# A minibinder at the sheet edge of 4-hydroxybenzoyl-CoA thioesterase

Let's begin with the surface our binder covers: an exposed β-strand of a bacterial 4-hydroxybenzoyl-CoA thioesterase, with a helix beside it. A 93-residue minibinder lays its fourth strand along this edge. Every structure and outcome here is computed, so each change in binding is a prediction rather than a measurement.

Here is the target: MEADSARGAPAPQRQHFTRFVSISSRWMDNDVYGHINNVVYYSFFDTAVNGLMLEAELLDPKEGPVIALVVETQCTYRRSLSFPELIEVGVRVAHLGTTSIRYEIGVFAAGSADCAANGQFVHVYVDAVTRRPAPIPPACRAFLDGLRGPSST

And here is the starting binder: SPSRYSIEAAVEQNGRIVAVPPGITDSDELVRHVREIVRDMEGEFVIELELKDGSGRVLKSSQVEVDPDTLDEGLERLKEVHNEYLRFIEENR

The target strand runs from Val70 to Tyr77, and the helix supplies Asn38 and Tyr42. Binder residues Leu59, Ser61, Gln63 and Glu65 form backbone hydrogen bonds with target Tyr77, Cys75, Thr73 and Val71, respectively. Each round makes a mutation in the current lead, the best design so far, and compares the two.

## 1. p.Ser61Asp

With p.Ser61Asp, predicted affinity is lower. The binder's serine sits mid-strand, hydrogen-bonded to target Tyr42 and Tyr77. Aspartate keeps those bonds and adds another from its backbone to Tyr42, so the contacts don't explain the loss. Perhaps a larger, charged group is costly between these rings. We keep serine.

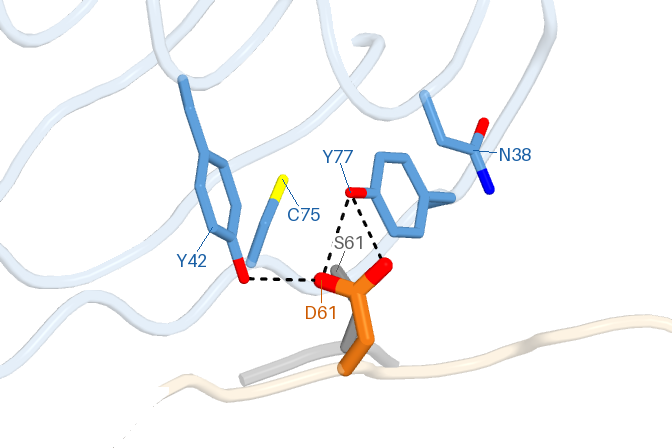
Here is p.Ser61Asp, old side chain gray and new orange, with target Asn38, Tyr42, Cys75 and Tyr77 in blue. Here and below, any dashes link polar atoms that lie close in one sampled model; only those that persist from model to model count as bonds in the text.

## 2. p.Lys60Tyr

Next door we try p.Lys60Tyr, and the modelled interface deteriorates sharply. The binder's lysine lies against target Thr76 and hydrogen-bonds to it. The tyrosine variant cannot be placed reliably, so we can only suspect that a rigid ring fails to replace that flexible reach. Lysine stays.

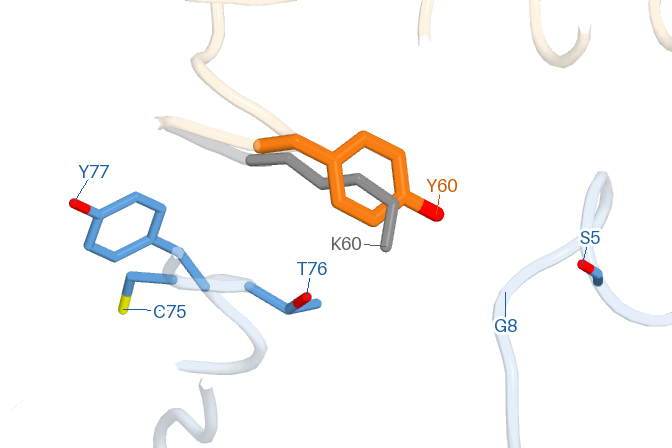
We see p.Lys60Tyr with target Cys75, Thr76 and Tyr77.

## 3. p.Gln63Phe

The p.Gln63Phe variant is predicted to bind more weakly. Like glutamine, phenylalanine rests against target Tyr42 and pairs with the Thr73 backbone. However, binder Ser62 loses its backbone hydrogen bond to that tyrosine, suggesting that the ring disturbs its neighbours. We retain glutamine.

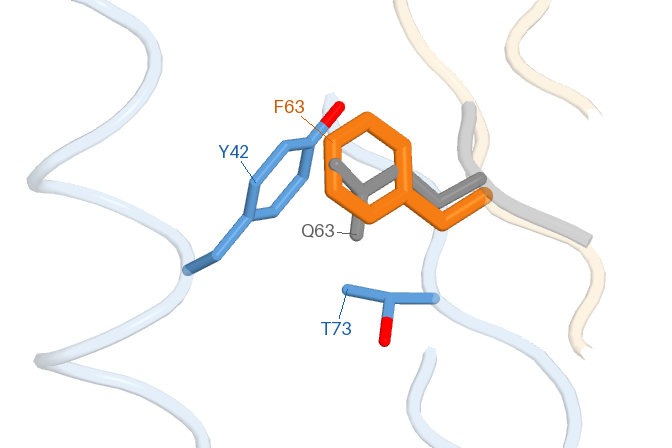
This is p.Gln63Phe beside target Tyr42 and Thr73.

## 4. p.Ser61Ile

With p.Ser61Ile, the modelled interaction gets much weaker. Isoleucine touches target Tyr42 and Tyr77, and its backbone bonds to Tyr42, but serine's side-chain hydrogen bonds are gone. Binder Ser62 also loses its bond to target Tyr42. The site appears to suit a small polar group, and serine remains.

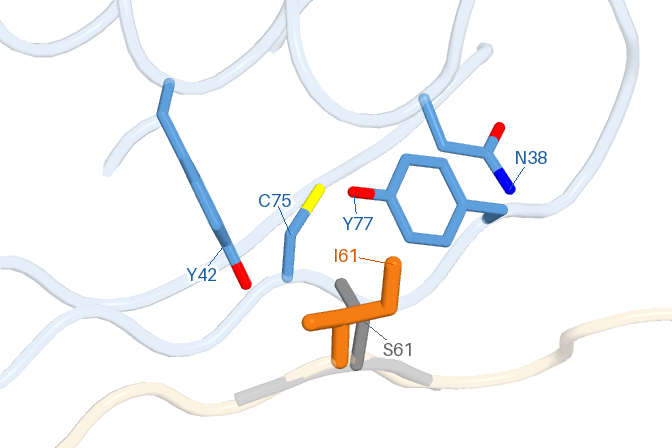
Target Asn38, Tyr42, Cys75 and Tyr77 are drawn around p.Ser61Ile.

## 5. p.Arg77Lys

On the binder's second helix, p.Arg77Lys lowers predicted affinity. Arginine only grazes target Val71 and Glu72. Lysine forms a salt bridge with Glu72 but approaches the target's positive Arg102, while binder Ser62 and Phe88 lose touch with target Gln74 and Gly8. These mixed changes leave the cause unclear. We keep arginine.

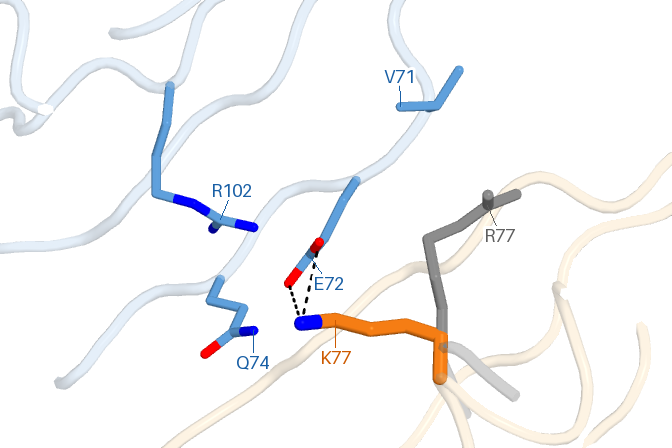
Here p.Arg77Lys appears with target Val71, Glu72, Gln74 and Arg102.

## 6. p.Leu59Ile

Back on the binder's fourth strand, p.Leu59Ile leaves predicted affinity about the same. Both residues hold target Tyr77 through the backbone, which probably explains why a similarly sized side chain is tolerated. The current lead stands.

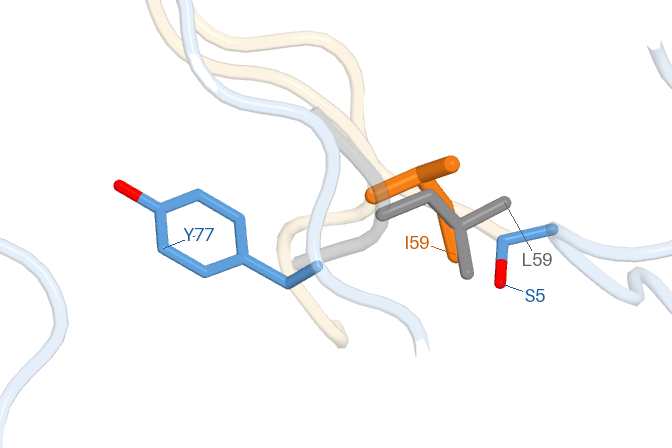
We see p.Leu59Ile with target Ser5 and Tyr77.

## 7. p.Asn92Ser

After p.Asn92Ser, the modelled interaction is essentially unchanged. Asparagine, at the end of the binder's second helix, leans on target Arg7, whereas serine merely brushes target Ser5. That peripheral contact seems to matter little, and we leave asparagine in place.

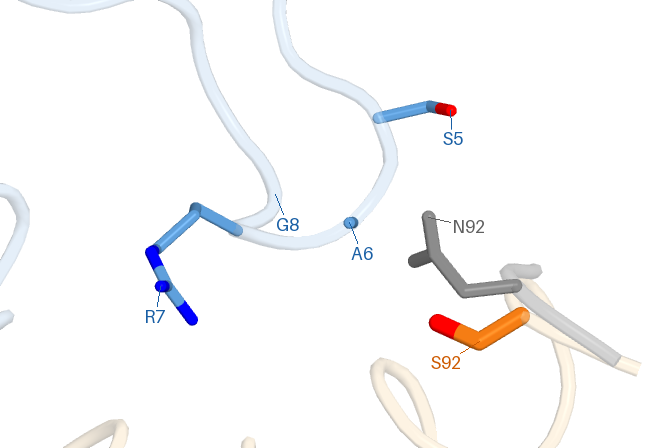
This is p.Asn92Ser beside target Ser5, Ala6, Arg7 and Gly8.

## 8. p.Arg77Glu

With p.Arg77Glu, the binder is predicted to bind far more weakly. No trustworthy arrangement of the complex emerges, so we have no new contacts to read. The original arginine lies near target Glu72, making repulsion between acids a plausible explanation. Arginine stays.

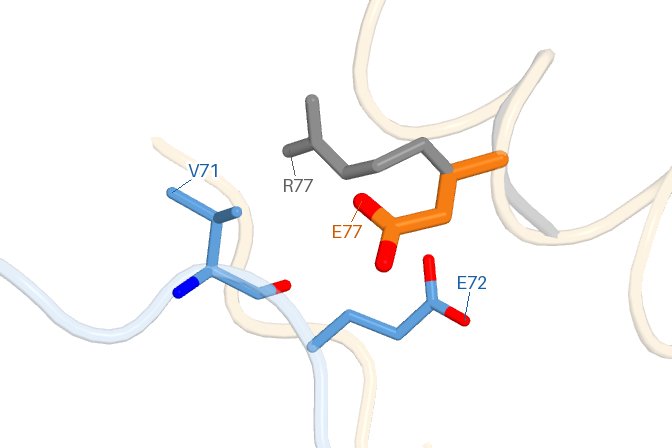
The p.Arg77Glu variant is laid onto the earlier design's pose, beside target Val71 and Glu72.

## 9. p.Glu65Leu

Now p.Glu65Leu, and the modelled interface improves. At this end of the binder's strand, glutamate contacts target Val70 and Val71. Leucine lets go of Val70 but keeps the packing and backbone bond with Val71. Binder Arg77 gains a salt bridge to target Glu72, though it also nears target Arg102, and binder Ser62 and Phe88 lose their contacts with target Gln74 and Gly8.

Why the gain? Removing a negative charge from beside the valines, and near the target's Glu72, is a reasonable inference. This variant becomes the current lead.

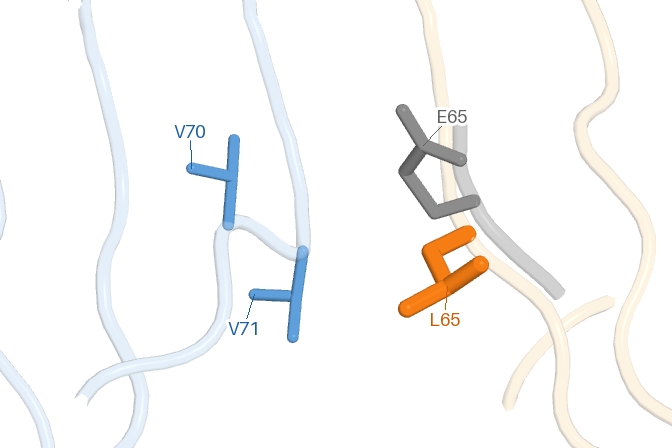
Target Val70 and Val71 are drawn beside p.Glu65Leu.

## 10. p.Val64Arg

Adding p.Val64Arg makes the modelled interaction stronger. The binder's valine scarcely reaches target Val71 and Glu72. Arginine lies against Val71 and forms a salt bridge with Glu72, so its length and charge probably both help. Binder Arg77 also no longer sits close to target Arg102. We carry Arg64 forward with Leu65.

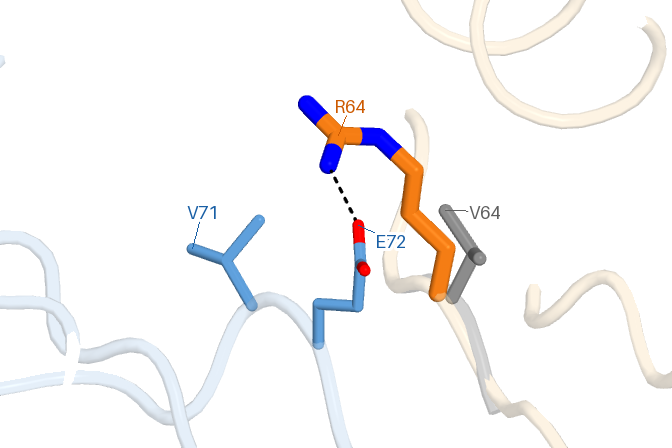
Here is p.Val64Arg with target Val71 and Glu72.

## 11. p.Leu59Trp

Predicted affinity is far lower with p.Leu59Trp. The binder's leucine pairs with the backbone of target Tyr77, while the tryptophan variant's placement is too uncertain to interpret. Since isoleucine is tolerated, the indole may simply be too bulky for this end of the strand. We keep leucine.

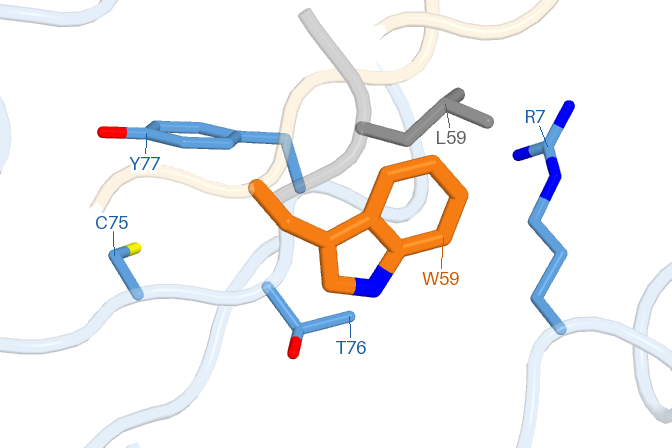
The p.Leu59Trp variant is laid onto the earlier design's pose, with target Arg7, Cys75, Thr76 and Tyr77.

## 12. p.Glu50Arg

On the binder's third strand, p.Glu50Arg leaves the modelled interface about as good as before. Glutamate has only a glancing contact with target Asn38, and arginine finds no lasting partner. Charge seems unimportant here, and the current lead stands.

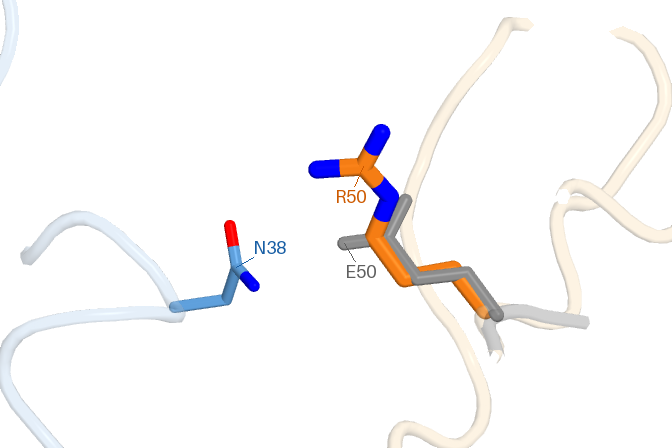
We see p.Glu50Arg with target Asn38.

## 13. p.Glu50Ile

The p.Glu50Ile variant is predicted to bind about as tightly as the current lead. Isoleucine makes no consistent contact with the target, although binder Val58 now meets target Asn38. Acidic, basic and hydrophobic residues fare alike, suggesting a position outside the working interface. Glutamate stays.

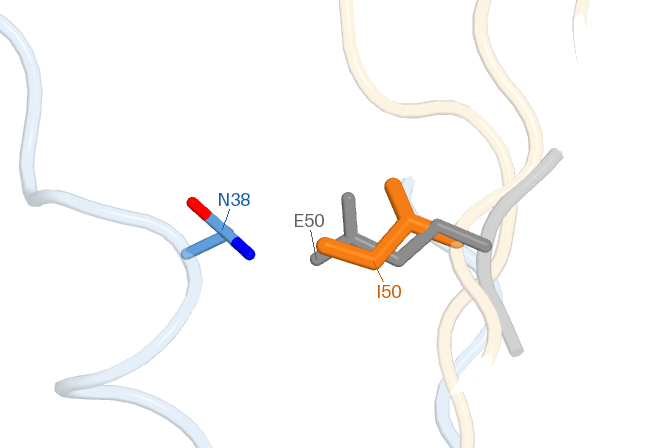
Target Asn38 is drawn with p.Glu50Ile.

## 14. p.Glu84Gln

With p.Glu84Gln, predicted affinity hardly moves. From the binder's second helix, both side chains only skim target Gln74, so removing the charge presumably has little to act on. We don't carry the mutation forward.

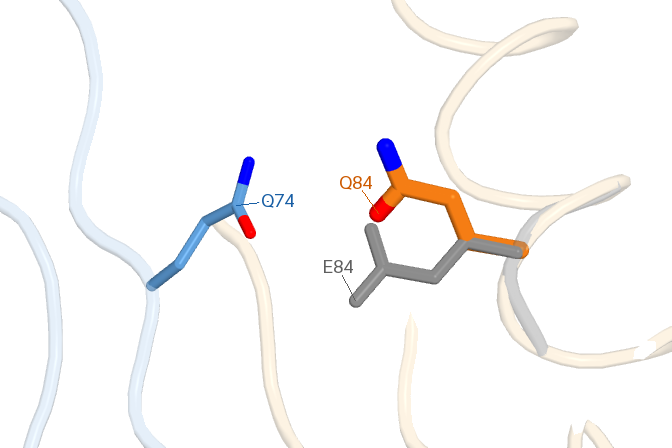
This is p.Glu84Gln beside target Gln74.

## 15. p.Ser61Asp

We revisit p.Ser61Asp, now alongside Arg64 and Leu65, and the modelled interface deteriorates. Aspartate keeps serine's hydrogen bonds and adds another to target Asn38, while binder Ser62 regains contact with target Gln74. But binder Gln63 and Arg64 lose their packing against target Tyr42 and Val71. Extra hydrogen bonding apparently fails to repay the cost of accommodating a carboxylate. Serine remains.

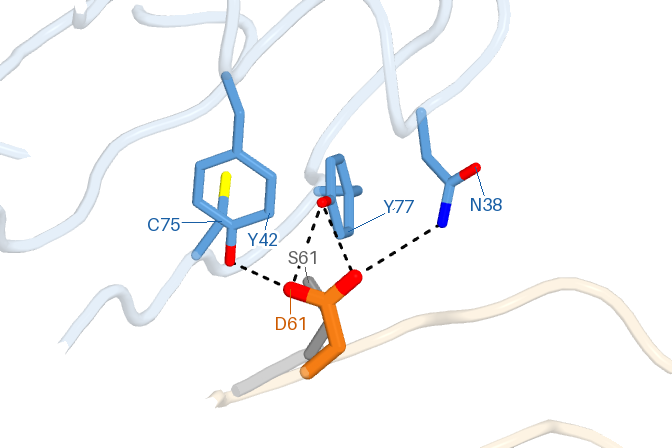
Here p.Ser61Asp appears with target Asn38, Tyr42, Cys75 and Tyr77.

## 16. p.Leu59Ile

Repeating p.Leu59Ile in the current lead leaves the modelled interaction much the same. The backbone bond to target Tyr77 persists, again suggesting that side-chain branching matters little here. We stay with leucine.

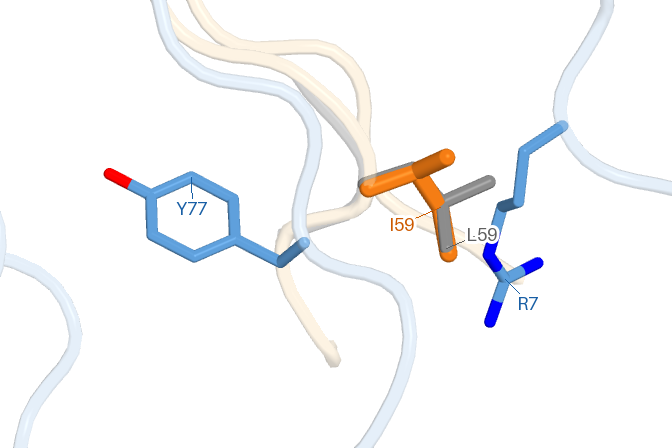
We see p.Leu59Ile with target Arg7 and Tyr77.

## 17. p.Leu65Arg

With p.Leu65Arg, predicted affinity is about level. Arginine preserves leucine's contacts with target Val71 and adds a hydrogen bond to the Val70 backbone. Binder Arg64 and Asn92 gain packing against target Glu72 and Arg7, while binder Glu44 loses a salt bridge to target Arg131. Since arginine does as well as leucine, the gain in round 9 probably owes more to removing the acid than to leucine itself. The current lead stands.

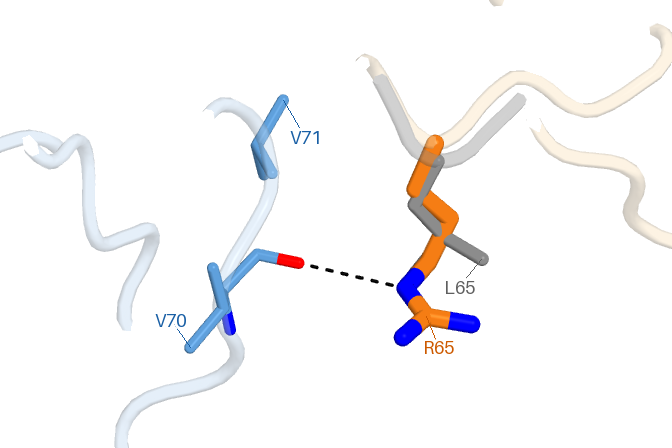
Target Val70 and Val71 are drawn beside p.Leu65Arg.

## What this target wants from a binder

The best design overall carries p.Val64Arg+p.Glu65Leu and is predicted to bind far more tightly than the start, with a confidently modelled interface.

Here is its sequence: SPSRYSIEAAVEQNGRIVAVPPGITDSDELVRHVREIVRDMEGEFVIELELKDGSGRVLKSSQRLVDPDTLDEGLERLKEVHNEYLRFIEENR

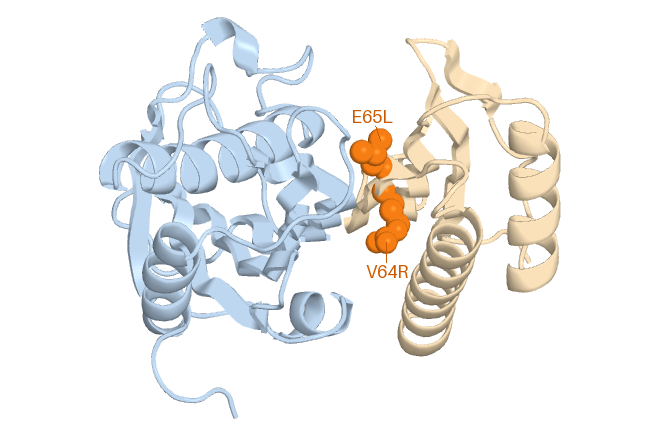
The whole final complex shows the target in pale blue and the binder in pale orange, with the p.Val64Arg+p.Glu65Leu side chains as orange spheres.

So what do the predictions favor? The foundation is a strand paired with the target's edge through the backbones of binder positions 59, 61, 63 and 65. Along it, they favor leucine or isoleucine at 59, lysine at 60 against target Thr76, a small, polar serine at 61 for target Tyr42 and Tyr77, and glutamine at 63. They disfavor the aromatic replacements tried at 59, 60 and 63, and both aspartate and isoleucine at 61.

Around target Val71 and Glu72, the predictions favor long, positive side chains: arginine at binder position 64, and arginine over lysine at 77. Position 65 accepts leucine or arginine, while positions 50, 84 and 92 look indifferent to the mutations tried. To follow these predictions, keep the strand uncrowded, preserve the serine between the tyrosines, and avoid acids at binder positions 65 and 77.